# Designing a minibinder for a bAvd-like domain-containing protein

Our target is a bAvd-like domain-containing protein from Oceanospirillales.

Target sequence: MGGSQFILRQKLEDFSFYFFPIIDRFPTREKWALCSQIKNCVYRLMRRCIQVEKSRDKRRFAFEMDVDMELLRYLIRLAHKSRYLNSKRLQTVSQKVGELGRILGGMLRSFGVQP

Starting design: SIEYLEGVVDQAEDRVENDNKEQNGSGEPVDYGEVLASLIRAQAGLREVLRTSTDPKVRALAIKLLKLAAKVFAKALAKSPEGLAEAMEILAQ

Structure prediction before any mutation:
Amino acid sequence: MGGSQFILRQKLEDFSFYFFPIIDRFPTREKWALCSQIKNCVYRLMRRCIQVEKSRDKRRFAFEMDVDMELLRYLIRLAHKSRYLNSKRLQTVSQKVGELGRILGGMLRSFGVQP
Amino acid sequence: SIEYLEGVVDQAEDRVENDNKEQNGSGEPVDYGEVLASLIRAQAGLREVLRTSTDPKVRALAIKLLKLAAKVFAKALAKSPEGLAEAMEILAQ
Repeated sequence: MGGSQFILRQKLEDFSFYFFPIIDRFPTREKWALCSQIKNCVYRLMRRCIQVEKSRDKRRFAFEMDVDMELLRYLIRLAHKSRYLNSKRLQTVSQKVGELGRILGGMLRSFGVQP
Repeated sequence: SIEYLEGVVDQAEDRVENDNKEQNGSGEPVDYGEVLASLIRAQAGLREVLRTSTDPKVRALAIKLLKLAAKVFAKALAKSPEGLAEAMEILAQ
């Protein structure tokens, strides 16, 4: 029951170690725009994992994570449309986000929250 | 971490593969000294992962990344033979 938020936080950390160096090479104008939005979204997801662990209001934080996961997918798609990510890199990042999404989906189902 | 090393190798691949496409974009010319230095450091890290890890998935990824890093290194060196000397200067710092 209580292991999935810990696993998801670990996987989010792993994702950040992979992806953040890549986005750091986006054009400098994006440092305080797209890059910061991606980083903030991932950090917020990490924070929500901690809140799910520590709070009785688990459904609320799990719902907020579902919203942030959709935002993350959108921001990655925007990076690709802007040509900051090529198709090969988009595929790799999407596979990693897919793994995060599956863990979150299992967590949502365990709390009775539908994606 | 293996995820960081994966990112380094993937980034290097993208820089080398996209070099000709940068001529019309806002991107800067590829610094092959930096690319080659990063690949040398990544390969050392990946060999350390293989020496210390017992996780079959981690080991398999490290082997895959070592093979990819070798291919990218060869391509980068072919594009900039003088880049290796530049890389050695960077690594000596």

Every structure and binding outcome we discuss is a computational prediction, and none comes from an experiment.

## 1. E13W

We begin on the binder's first helix, where E13 forms salt bridges with the target's K88 and R89. We replace it with tryptophan.

With E13W in place, predicted binding is weaker than for the starting design. The model cannot place this candidate on the target with confidence, so we have no new contacts to read. A bulky, uncharged ring is probably a poor substitute for a carboxylate facing two positive side chains. We keep E13.

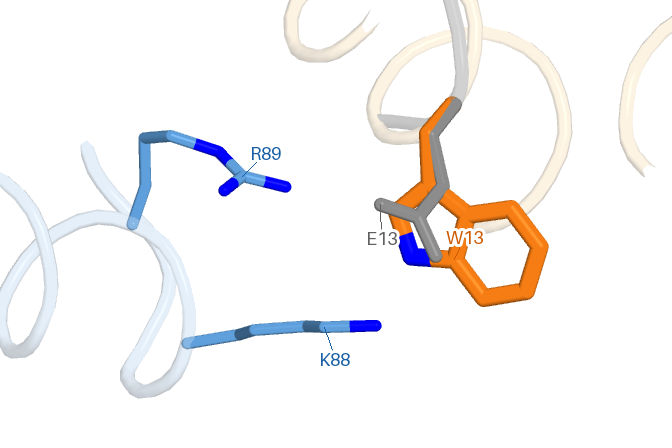
E13W near the target's K88 and R89, with the old side chain in gray, the new one in orange and target residues in blue. These views use one predicted model apiece and draw its polar contacts as dashes; a bond that most other predictions lack is treated as absent in the text.

## 2. D10N

One turn away, the binder's D10 hydrogen-bonds to the target's Y18, forms a salt bridge with R89, and rests against both. D10N keeps the shape and removes the charge.

In the prediction, D10N appears to impair binding, and no reliable pose emerges. Asparagine could still make a hydrogen bond, but it cannot make a salt bridge, which suggests that the charge facing R89 matters. D10 stays.

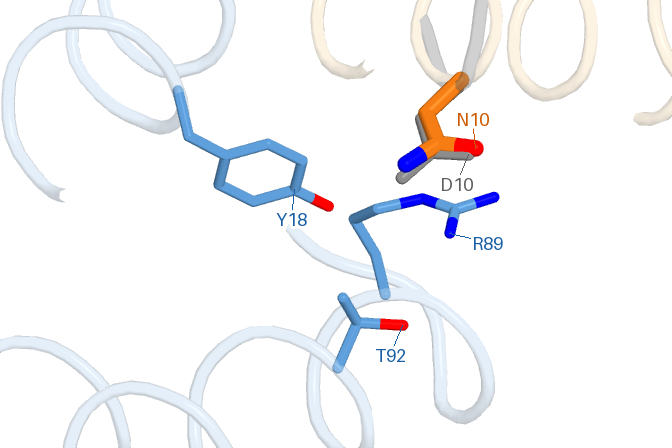
D10N overlaid on the earlier pose, with the target's Y18, R89 and T92.

## 3. Y4S

Near the start of the same helix, the binder's Y4 lies against the target's P21. This candidate puts serine there.

Engineered into the best design so far, the Y4S mutation is predicted to loosen binding. Its position on the target is uncertain. Aromatic rings stack well on proline, and serine is probably too short to cover that surface, so we hold on to the tyrosine.

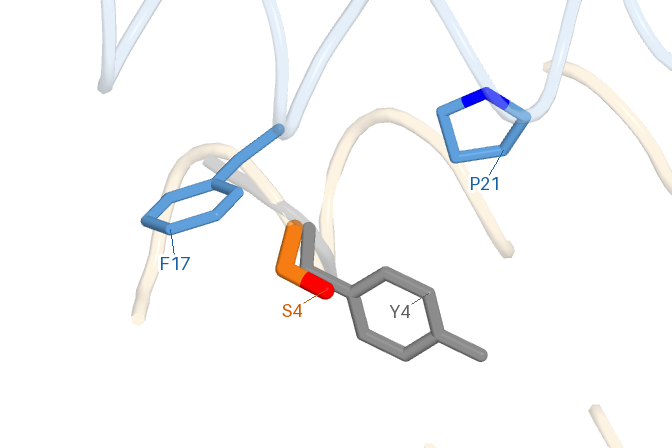
Y4S beside the target's F17 and P21.

## 4. G7K

The binder's G7 only grazes the target's Y18 and I22. What happens if we give it a lysine side chain?

The computed effect of G7K on binding is negative, and the model finds no convincing way to dock it. Glycine may be what lets the helix lie close here, leaving little room for a long, charged side chain against those largely nonpolar residues. We stay with glycine.

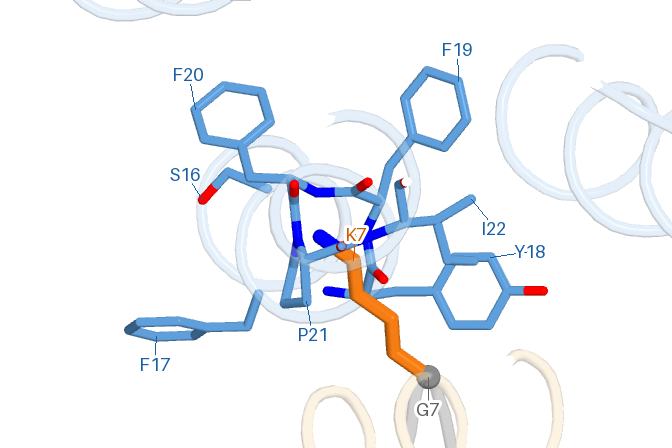
G7K overlaid on the earlier pose, with target residues S16 through I22.

## 5. R15L

The binder's R15 leans on the target's R25, bringing two positive charges close together. We try leucine.

With R15L, predicted binding holds roughly steady. Leucine still touches R25 and the like-charge pairing is gone, but so is a salt bridge from E34, on the binder's second helix, to that same R25. The gain and the loss may cancel. We keep R15.

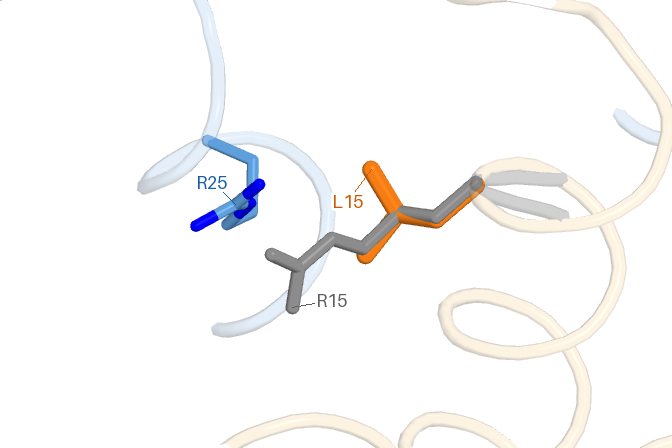
R15L next to the target's R25.

## 6. D14Q

Both chains have a D14, and here we mean the binder's. It hydrogen-bonds to the target's N86 and forms a salt bridge with R89. Glutamine is longer and neutral.

Swapping in D14Q is expected to leave the design about as good a binder as before. But notice that the binder now sits differently, and Q14 makes no lasting contact with the target. Since the whole arrangement changes, the tie does not show that the aspartate's contacts are dispensable. The mutation is not carried forward.

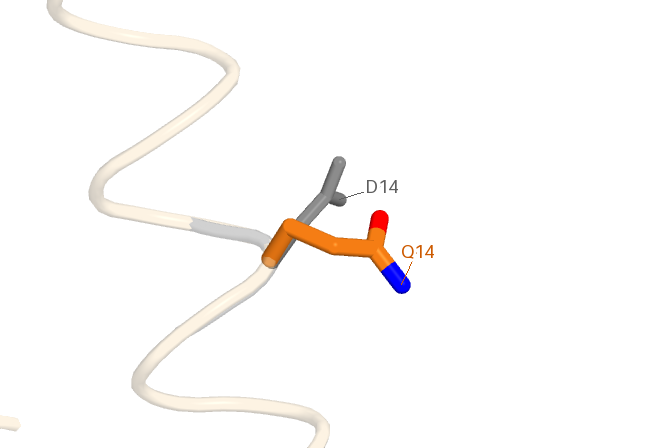
D14Q with the earlier binder overlaid on the new pose, and no target residue near enough to draw.

## 7. S1F

At the very tip of the binder, S1 just brushes the target's F17. We change it to phenylalanine.

With S1F in place, modelled binding is weaker than for the best design so far, and the pose is uncertain. Two neighboring aromatic rings can pair favorably, but we get no sign of that here, and the original light contact does not explain the loss. S1 remains.

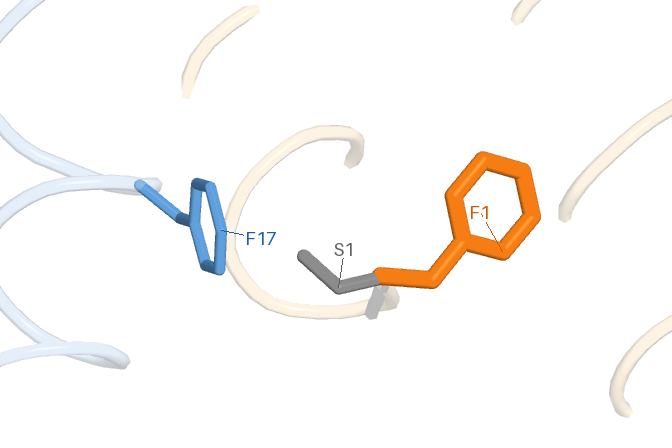
S1F overlaid on the earlier pose, near the target's F17.

## 8. I2V

Next door, the binder's I2 has no consistent contact with the target. Valine shortens it by one carbon.

I2V appears to improve predicted binding. V2 has no consistent target contact either, so the interface does not tell us why. We carry I2V forward, and this candidate becomes the best design so far.

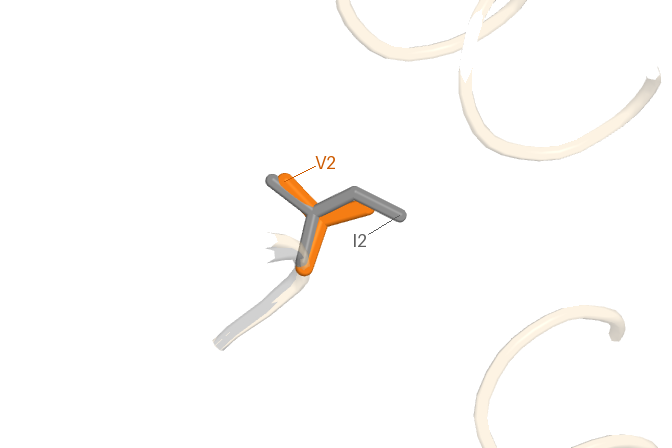
I2V, with no target residue close enough to show.

## 9. E6V

Now take the binder's E6, which lies against the target's Y18 and forms a salt bridge with K96. We substitute valine.

Engineered into the I2V design, the E6V mutation loosens predicted binding sharply, and the model no longer settles on a trustworthy complex. Valine has neither the reach nor the charge to pair with K96, and its branched shape is less favorable in a helix. Either could contribute. We keep E6.

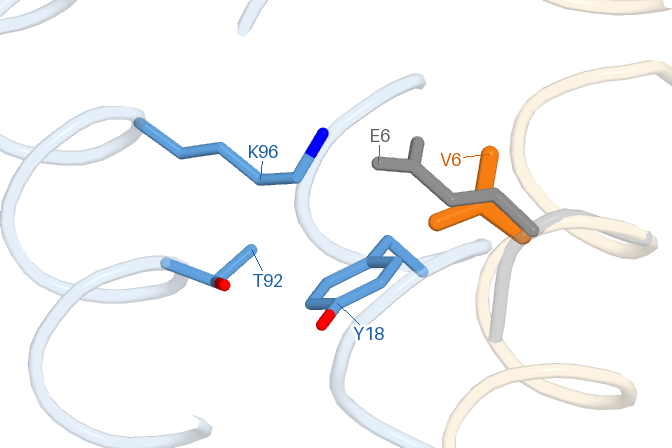
E6V overlaid on the earlier pose, with the target's Y18, T92 and K96.

## 10. E3K

The binder's E3 touches the target's D14, putting two negative charges side by side. E3K reverses the charge on the binder's side.

The predicted effect of E3K on binding is negative, with no dependable pose. You might have expected a new salt bridge, and the old contacts do not explain the result. One possibility is that this basic face of the target prefers an acidic helix overall, despite one awkward pair. E3 stays.

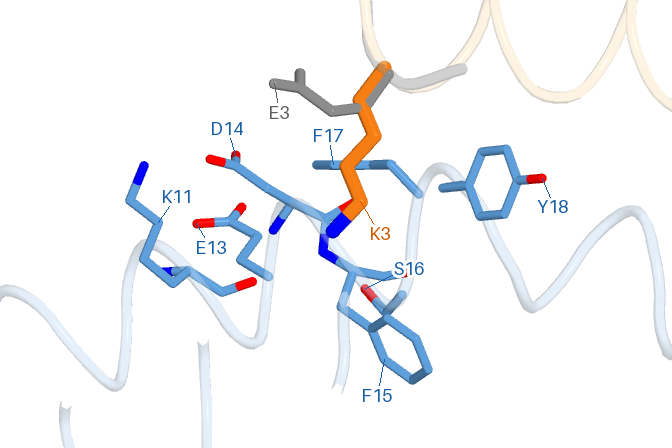
E3K overlaid on the earlier pose, with target residues including D14, F17 and Y18.

## 11. E89A

Let's move to the binder's fourth helix, where E89 makes no regular contact with the target. It becomes alanine.

With E89A, computed binding improves. A89 makes no regular contact either, so the contacts offer no explanation. Alanine favors helices and might steady the binder's fold, though that is only a guess. The best design so far now carries I2V/E89A.

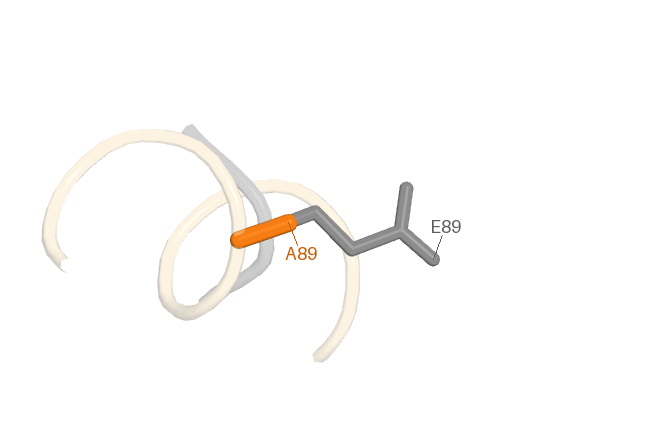
E89A, with no target residue within drawing range.

## 12. D14E

We return to the binder's D14, which hydrogen-bonds to the target's N86 and both touches and forms a salt bridge with R89. Glutamate keeps the charge and adds one carbon.

Swapping in D14E is predicted to leave the design a much weaker binder. The pose changes, and E14 has no stable contact with the target. Both longer side chains tried here shift the pose, so aspartate's short reach probably suits the original arrangement. Why glutamine ties while glutamate loses so much is unclear, and they are tested in different backgrounds. We keep D14.

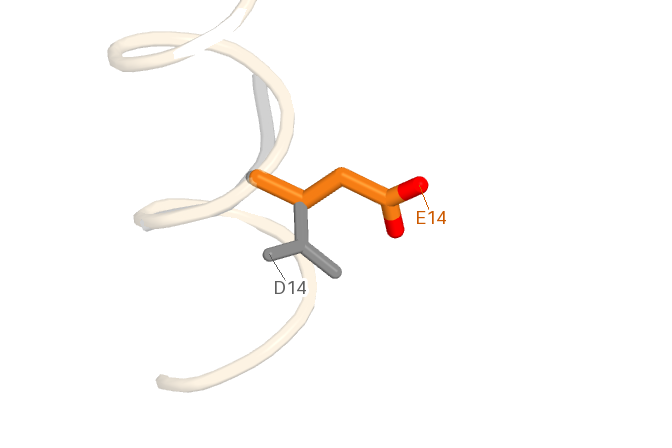
D14E with the earlier binder overlaid on the new pose, and no target residue near enough to draw.

## 13. E3D

Back at the binder's E3, still up against the target's D14, we try the shorter acid, aspartate.

With E3D in place, predicted binding is about the same as for the best design so far. D3 touches the target's D14 just as E3 does, with the same closeness of like charges. The exact length of this acid seems to matter little, and we leave E3 as it is.

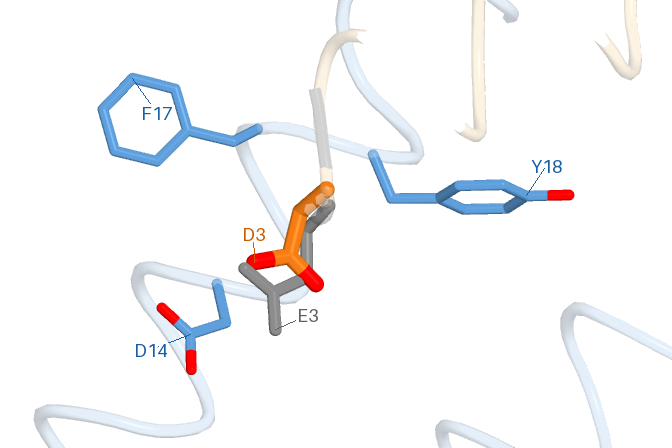
E3D with the target's D14, F17 and Y18.

## 14. E3K

We now try lysine at position 3 in the I2V/E89A background, where the binder's E3 still meets the target's D14.

Here E3K appears to impair predicted binding severely, and again the model cannot dock it with confidence. So either acid is tolerated, while lysine loses in both backgrounds. That fits a preference for negative charge on this helix, although the local contacts cannot establish it. We retain E3.

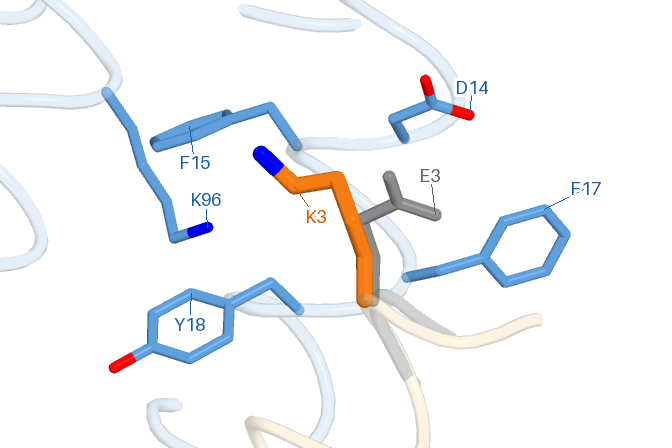
E3K overlaid on the earlier pose, with target residues including D14, Y18 and K96.

## 15. Q11N

In the best design so far, the binder's Q11 nestles against the target's P21 and I22. Asparagine keeps the amide on a shorter side chain.

Engineered into this design, the Q11N mutation roughly preserves predicted binding. N11 hydrogen-bonds to the backbone of the target's P21 and touches I22 and R25. The new hydrogen bond brings no net gain, perhaps because the amide must give up bonds to water to make it. Q11N is not kept.

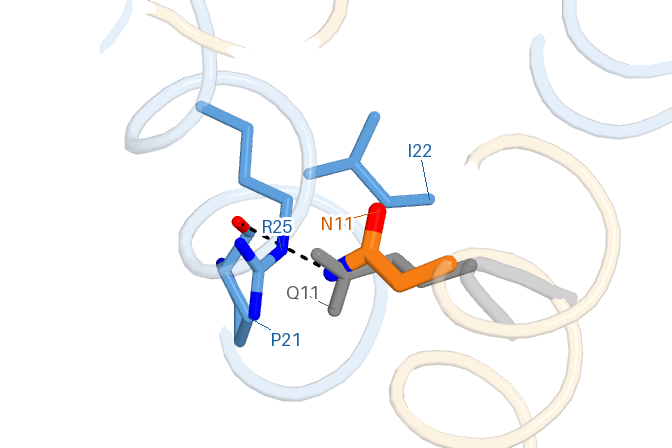
Q11N among the target's P21, I22 and R25.

## 16. Q11A

Again we start from the binder's Q11, against the target's P21 and I22, and this time we cut it back to alanine.

The predicted effect of Q11A on binding is strongly positive. A11 sits against the target's I22, and the binder's Y4 gains a contact with the target's F17. A small nonpolar side chain probably suits I22 better than either amide, and may let the helix settle so that Y4 covers more surface. We keep Q11A.

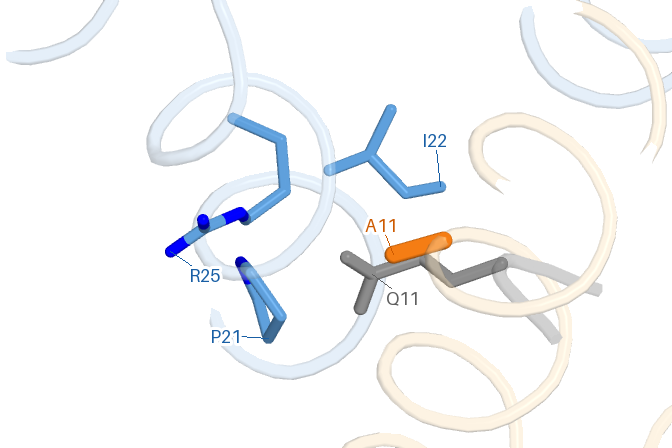
Q11A among the target's P21, I22 and R25.

## What this target wants from a binder

The best design overall carries I2V/Q11A/E89A. It is predicted to bind much more strongly than the starting design, and its interface is modelled with confidence.

Final design: SVEYLEGVVDAAEDRVENDNKEQNGSGEPVDYGEVLASLIRAQAGLREVLRTSTDPKVRALAIKLLKLAAKVFAKALAKSPEGLAEAMAILAQ

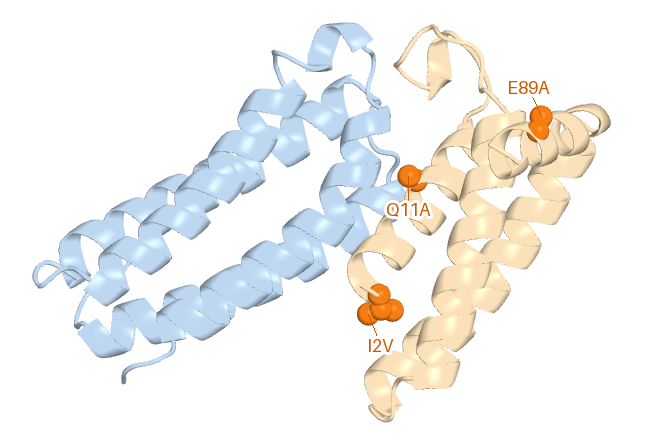
The final complex, with the target in pale blue, the binder in pale orange and the side chains changed by I2V/Q11A/E89A as orange spheres.

So what do the predictions favor? The binder's first helix carries most of the interface, with acids facing the target's basic residues. E6 pairs with the target's K96, D10 with R89 and Y18, E13 with K88 and R89, and the short D14 with R89 and N86. Position 3 accepts either acid.

Along the target's nonpolar patch, the predictions favor an aromatic Y4 over F17 and P21, a tiny G7 by Y18 and I22, and a small, nonpolar A11 against I22. The binder's V2 and A89 are favored too, for reasons the contacts do not reveal.

Further support, not tested by mutation, comes from the binder's E34, which pairs with the target's R25, and from a binder loop whose G25, S26 and E28 meet the target's R29, P27 and T28, respectively.

The predictions argue against removing the charge at binder positions 6, 10 or 13, lengthening the acid at 14, shrinking Y4 to serine, or placing lysine at 3 or 7 or phenylalanine at 1. And a pair of like charges is not automatically worth repairing: doing so gains nothing in predicted binding at position 15 and costs it at position 3.